Q: What are the target and the starting binder?

A: The target is an ACT domain-containing protein from Actinomycetes: MADPTDLQPRLDETPLAVARYPAGWWPPATVTDFAALVVADDETTVILAEERLDELPTPAAAERGWRRITFPGPLPWEVVGFLADVAGRLAAARVPFTSMSGFTTDHVLVRAAQSETALAVLRGEPAPAMRPDVTNP

The starting design is a 75-residue minibinder: GLEDFDAYIMSVIKDKKPSSAYLMKDKGKYIIEVNLAKSKLKELLAKIKASAEKKGYKVEIKKVGDFYFVEITKK

Computed backbone of the complex, before any changes:
């Protein structure tokens, strides 16, 4: 079961921000409502509800406007090609993304503006019709 | 709720000074992956498991090679 379209991924409701902090930095103990925290030797990354970004000290860099797509688990750790298939489908649709590994499955972050297109692509469905930004005919 | 326990988990992991830590939350699950020496990791996992079970959380620990992954689920 490595075909992403067979898994029926879901688009999570909460808009997310991705924030970068200095290496070895930890968020204050009062900040626990995050989607992911990666503390590493070269940087710390916090992924959290974008509405809560201002509760943190000013980050070195931050990007708002992300959405998480979550695949139902469990996927075996040894599954080969799942993330590559996901990446290939999103690349064909010109949707930039990043990923996060979970215990039982993978999660994908996409820009909010492309989230419905990304979800449709990953479900094997036709992408939603594009509407022009310009209102003058 | 799980939010109060999250602050506890973060503090005990940070106190062990791991070389790296990965913490993720999804739909009431809290997933932890840390890089620590085996003796420190063993102590950390026992402490987290005992505290979580006392609060009624379900704790699953999976060992993959030399790495431990901890899933804490409410209820």
């Amino acid at each position: 079961m490595a075909d992403p379209t067979d898994l029926q991924p879901r688009l999570d409701e909460t808009p997310l921000a991705v924030a970068r902090y200095p290496a070895g930095w930890w968020p204050p103990a009062t900040v626990t409502d995050f989607a992911a925290l990666v503390v590493a030797d070269d940087e710390t990354t916090v992924i959290l509800a974008e509405e809560r970004l201002d509760e943190l000290p000013t980050p070195a860099a931050a990007e708002r406007g992300w959405r998480r797509i979550t695949f139902p688990g469990p996927l075996p750790w040894e599954v080969v090609g799942f993330l590559a298939d996901v990446a290939g489908r999103l690349a064909a649709a010109r949707v930039p993304f990043t990923s996060m590994s979970g215990f039982t499955t993978d999660h994908v972050l996409v820009r909010a503006a492309q989230s419905e297109t990304a979800l449709a692509v990953l479900r094997g469905e036709p992408a939603p019709a594009m509407r022009p930004d310009v209102t003058n005919p | 709720g799980l939010e109060d326990f999250d602050a506890y988990i973060m503090s005990v992991i940070k106190d062990k000074k791991p070389s790296s830590a990965y913490l993720m939350k999804d739909k009431g699950k809290y997933i932890i992956e840390v890089n620590l020496a085996k003796s420190k990791l063993k102590e950390l996992l026992a402490k987290i498991k005992a505290s979580a079970e006392k609060k009624g959380y379900k704790v699953e620990i999976k060992k993959v090679g030399d790495f431990y992954f901890v899933e804490i689920t409410k209820k």

All structures and binding effects here are computed, not measured.

Q: What does the site look like?

A: The binder's first strand pairs with the target strand A35–V39 through backbone hydrogen bonds. Its first helix covers target W26, P27 and F34, while its later strands reach target F103. Target R10 and R68 add positive charge at one edge. Each mutant is compared with the parent sequence, the best design so far.

Q: Is the D26H, I31D mutant predicted to be the better binder?

A: Yes, far better, and it becomes the parent sequence. On the first strand, D26 forms salt bridges with target R10 and R68 but lies near the negative D12. H26 gives these up and packs against target R68, T70 and H107. On the second strand, I31 only grazes target F103, whereas D31 packs against it and hydrogen-bonds to its backbone. Relieved repulsion and the new bond may both help.

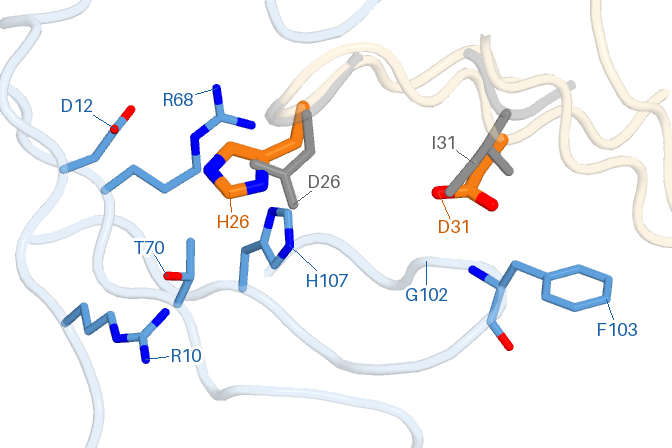
D26H and I31D near target R10, D12, R68, F103 and H107, with old side chains gray, new ones orange and target residues blue. Here and below, any dashes link polar atoms that lie close in one sampled model; some don't hold up in repeat predictions, and the text doesn't count them.

Q: What's the binding verdict on S20M with H26L?

A: Unfavorable: much weaker predicted binding. Either residue at 20 only brushes target V39 and A40. L26 loses histidine's packing against target R68, T70 and H107, so a flat, polar ring may suit this spot better.

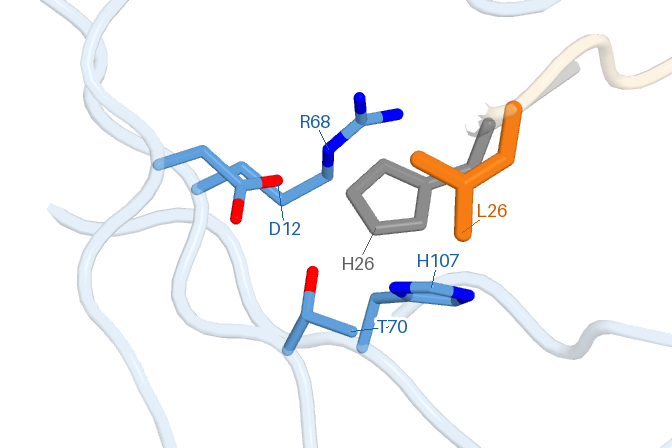
H26L beside target D12, R68, T70 and H107.

Q: How do K25N and K27E affect binding strength?

A: Predicted strength increases, and both edits are carried forward. In the binder's loop, E27 turns a like-charge encounter with target R10 into a salt bridge. N25 trades a salt bridge with target D33 for a hydrogen bond to the F34 backbone. The charge reversal is a plausible cause, though it is not isolated.

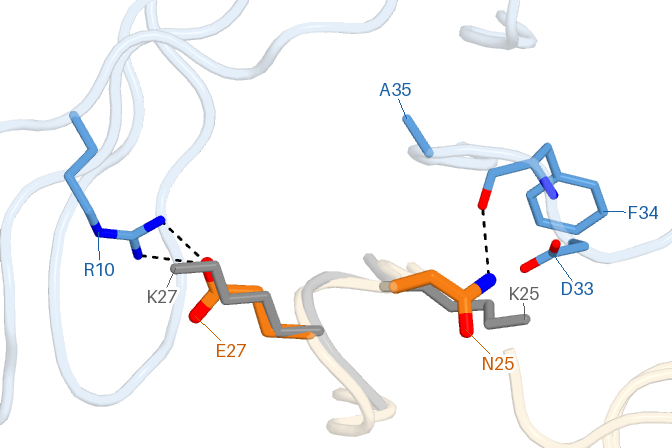
K25N and K27E with target R10, D33, F34 and A35.

Q: After E27Q and F69G, does the binder hold on more or less avidly?

A: Less avidly, the prediction suggests. Neutral Q27 loses the salt bridge to target R10. On the fourth strand, glycine removes the ring that packs against target F103. Either loss could matter.

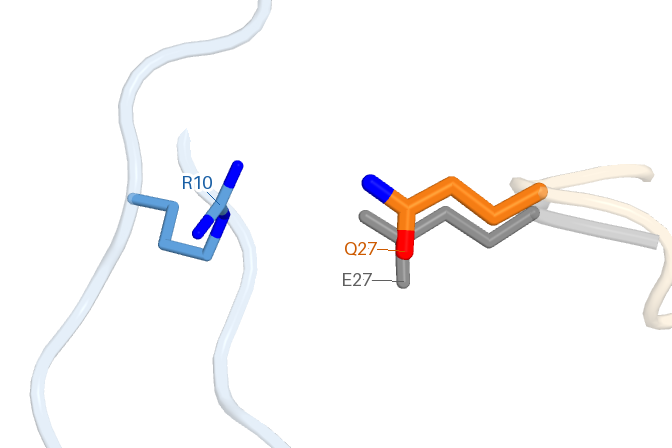
E27Q beside target R10.

Q: Is M24S with N25K predicted to bind better?

A: No, worse. On the first strand, M24 reaches target A36, M100 and H107, but the short serine reaches only A36. K25 regains the salt bridge to target D33 and loses the bond to F34. Reduced packing at 24 may be the cost.

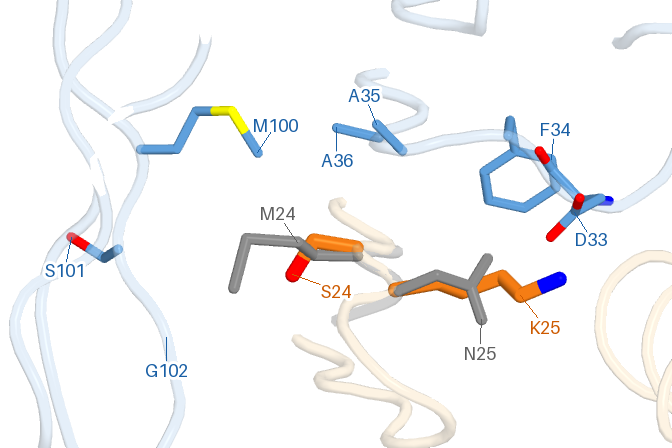
N25K and M24S near target D33, F34, A36 and M100.

Q: What's the verdict on M10L with Y22F?

A: Unfavorable: weaker predicted binding. In the helix, M10 touches target W26, P27 and F34, while the shorter, branched leucine keeps only W26. On the first strand, F22 still packs but lacks the hydroxyl that bonds to the target S101 backbone.

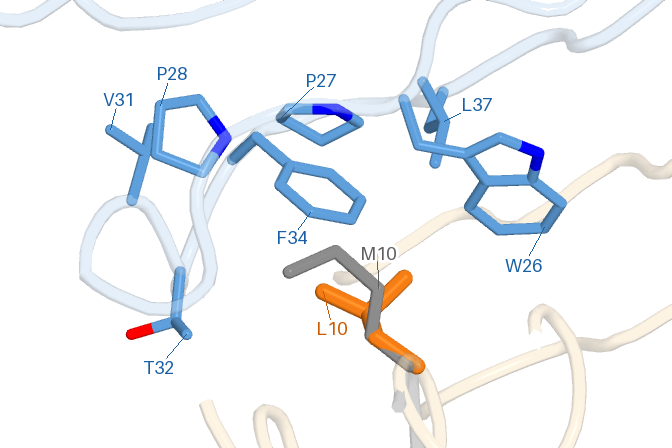
M10L near target W26, P27 and F34.

Q: What impact do K14N and A21L have?

A: Predicted binding strength falls sharply. In the helix, N14 rests on target W26 as lysine does. L21 keeps its strand pairing and adds packing against target L37 and V39, while binder L23 loses its packing on L37. Crowding is possible, but the contacts give no clear explanation.

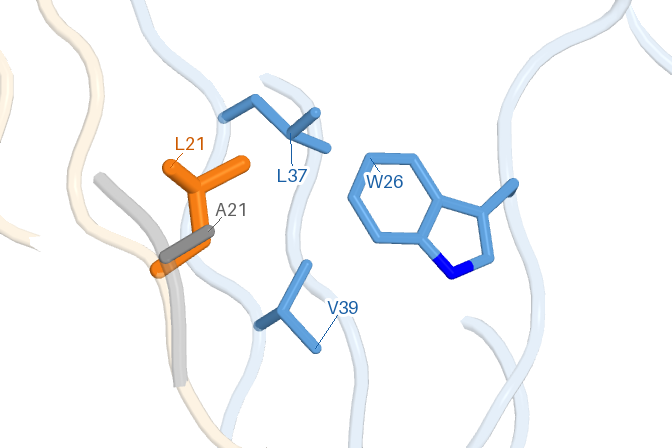
A21L with target W26, L37 and V39.

Q: With N25K and F69M, is binding more or less avid?

A: More avid, as modelled, and this becomes the parent sequence. K25 gives up asparagine's bond to target F34, instead packing against that residue and bonding to the T32 backbone. Flexible M69 contacts target G102 as well as F103. Since N25K also appears in a weaker mutant, its effect may depend on the accompanying edit.

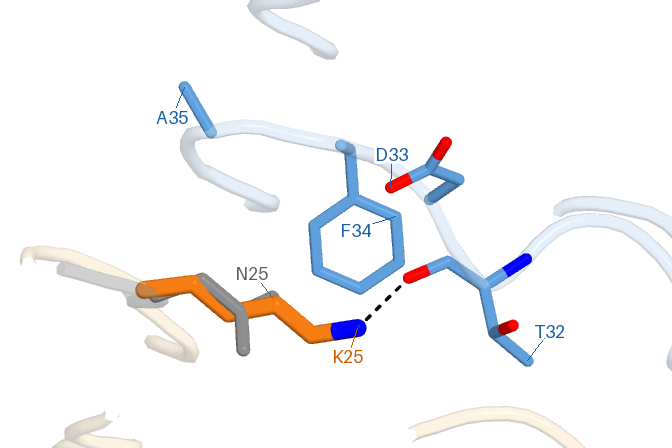
N25K with target T32, D33, F34 and A35.

Q: Is the K62I, M69Q mutant predicted to be better?

A: No, worse. On the third strand, K62 packs against target F103 and bonds to its backbone, and isoleucine does neither. Q69 leaves target G102 and F103, and binder D31 loses its bond to F103. The hold on this loop seems to loosen.

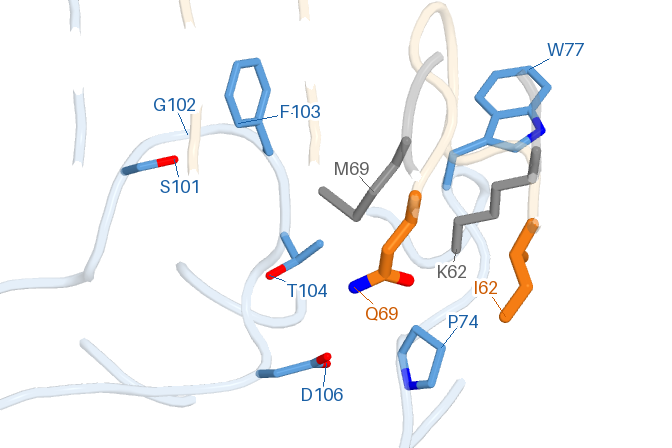
M69Q and K62I around target G102, F103 and T104.

Q: What's the verdict on Y22H with L23Y?

A: Unfavorable: far weaker predicted binding. H22 keeps target V38 but loses both packing and bonding to S101. Y23 keeps its strand pairing with target L37 but no longer packs against F34, perhaps because the larger ring fits poorly.

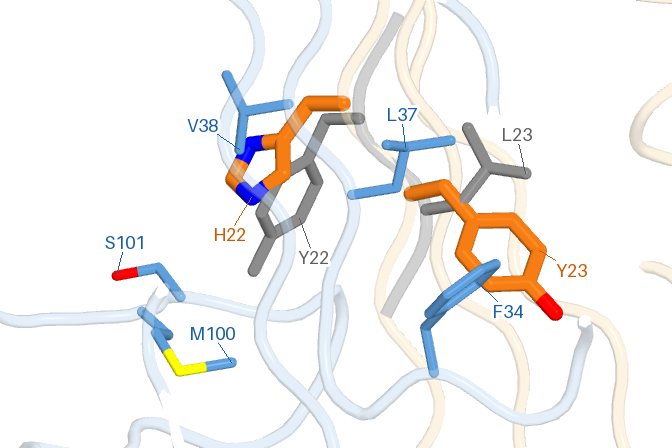
L23Y and Y22H near target F34, L37, V38 and S101.

Q: How do I13V and M24S change binding strength?

A: It decreases in the prediction. In the helix, the smaller V13 still touches target W26. S24 again loses target M100 and H107, which strengthens the case for a long hydrophobic side chain there.

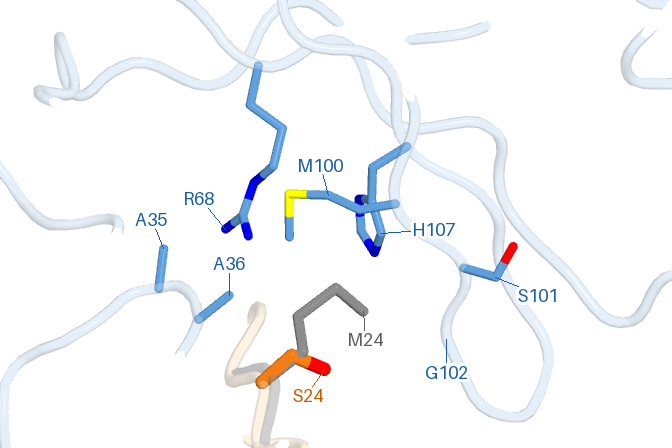
M24S near target A36, M100 and H107.

Q: After M10L and E27N, is binding more or less avid?

A: Much less avid, by prediction. L10 keeps target F34 but loses P27, and neutral N27 cannot form the salt bridge with target R10. Both changes echo earlier losses, though their shares are unknown.

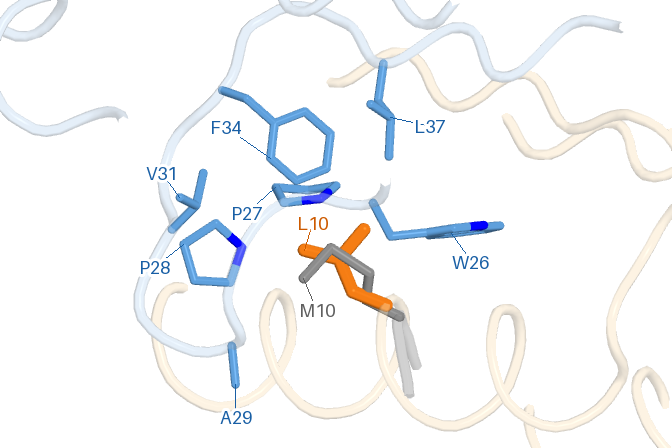
M10L beside target W26, P27, F34 and L37.

Q: Is S20A with V70W predicted to bind better?

A: No, far worse. Position 20 stays marginal, and on the fourth strand W70 loses valine's faint contact with target F103. These small changes hardly explain the drop. Binder E60 and K62 also lose interactions with F103, so the bulky tryptophan may disturb the sheet.

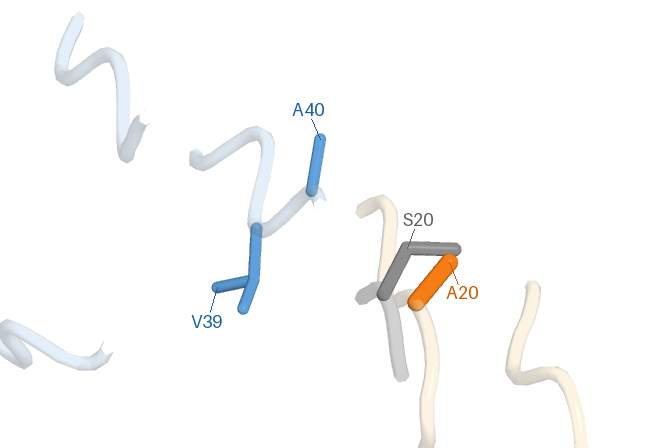
S20A beside target V39 and A40.

Q: What's the verdict on A7M with K62Y?

A: Unfavorable: much weaker predicted binding. In the helix, M7 adds packing against target A29, T30 and T32. Y62 still touches target F103 but loses the backbone bond, and binder D31 and E60 stop packing there. Disruption around F103 may outweigh the added contact.

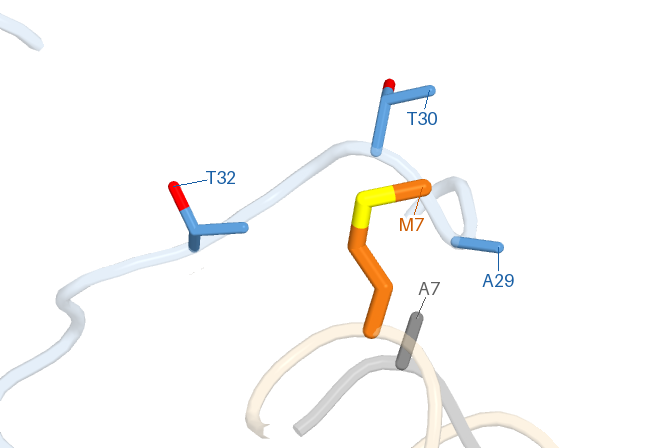
A7M with target A29, T30 and T32.

Q: What impact do Y30Q and M69T have?

A: Predicted strength is about the same, so the parent sequence stays. On the second strand, Q30 loses only a glancing contact with target F34. T69 loses target G102 but keeps F103, suggesting that a smaller residue can serve if it reaches that ring.

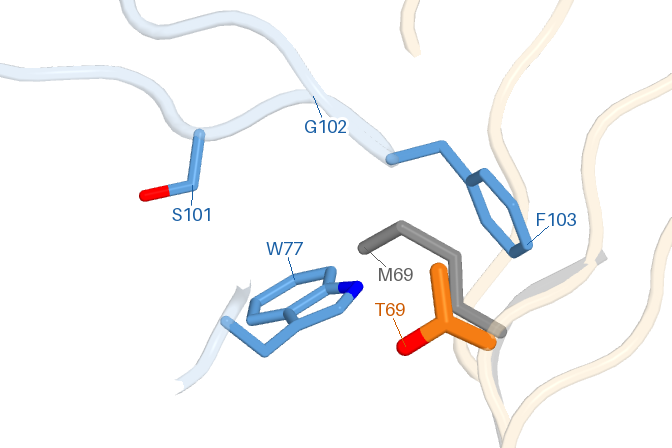
M69T near target G102 and F103.

Q: After A7R and K25L, is binding more or less avid?

A: Less avid, as computed. Like alanine, R7 only skims target A29 and T32. L25 keeps the packing on target F34 and the pairing with A35, but the hydrogen bonds to T32 and R68 disappear. This position seems to prefer a polar tip.

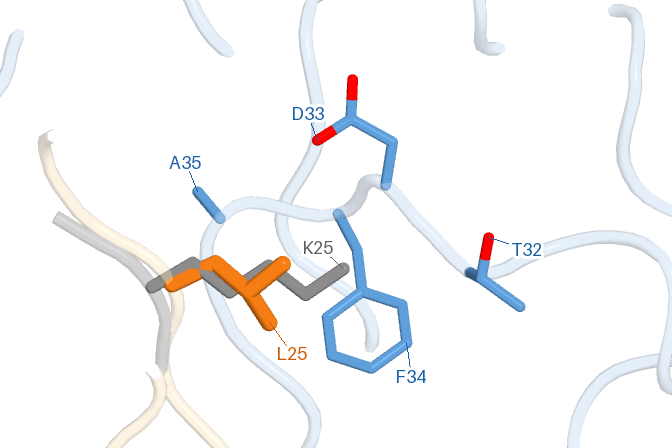
K25L with target T32, D33, F34 and A35.

Q: Is the A21I, L23Y mutant predicted to be better?

A: No, worse. I21 adds packing against target L37 and V39, while Y23 again loses F34. The binder's helix also loses contacts, M10 with target P27 and I13 with W26. Extra bulk on the strand may displace it.

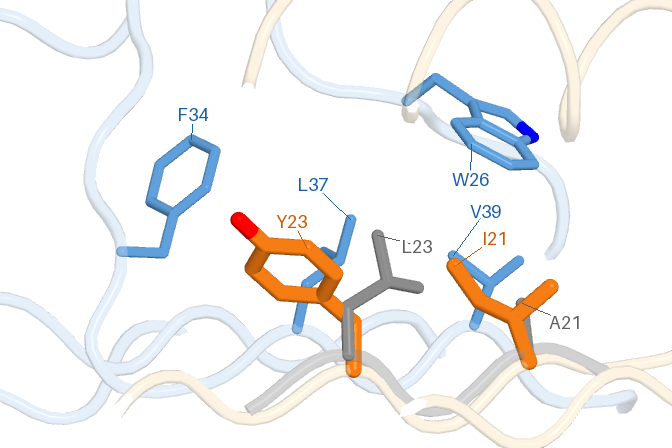
A21I and L23Y with target W26, F34, L37 and V39.

Q: Which design is best overall?

A: The one carrying D26H, K27E, I31D and F69M, with K25 restored. It is predicted to bind far better than the start, with a confidently modelled interface: GLEDFDAYIMSVIKDKKPSSAYLMKHEGKYDIEVNLAKSKLKELLAKIKASAEKKGYKVEIKKVGDFYMVEITKK

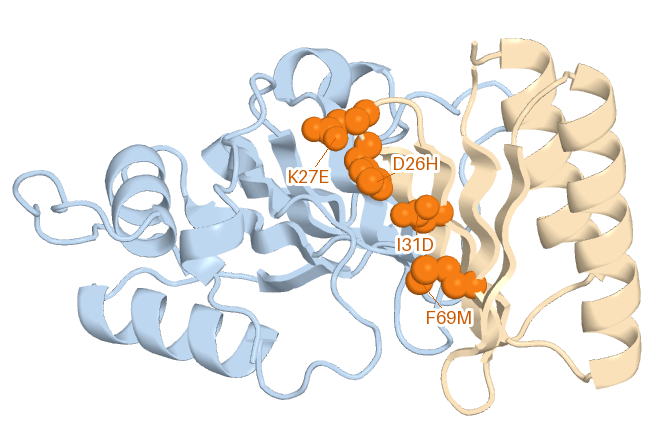
The final complex, with the target pale blue, the binder pale orange and side chains that differ from the start as orange spheres.

Q: What does this target want from a binder?

A: Edits come in pairs, so single-position preferences are inferences. The predictions favor a paired strand with a small A21, a Y22 whose hydroxyl reaches target S101, L23 against target F34 and a long, hydrophobic M24. Position 25 suits lysine or asparagine, 26 histidine, and 27 an acid facing target R10. In the helix, M10, I13 and K14 cover the target's W26, P27 and F34 patch. Around target F103, the predictions favor hydrogen bonds from D31 and K62, plus packing from position 69.

They disfavor extra bulk at 21, 23 or 70, shortening M10 or M24, neutralizing E27 and giving up hydrogen bonds to the target's backbone.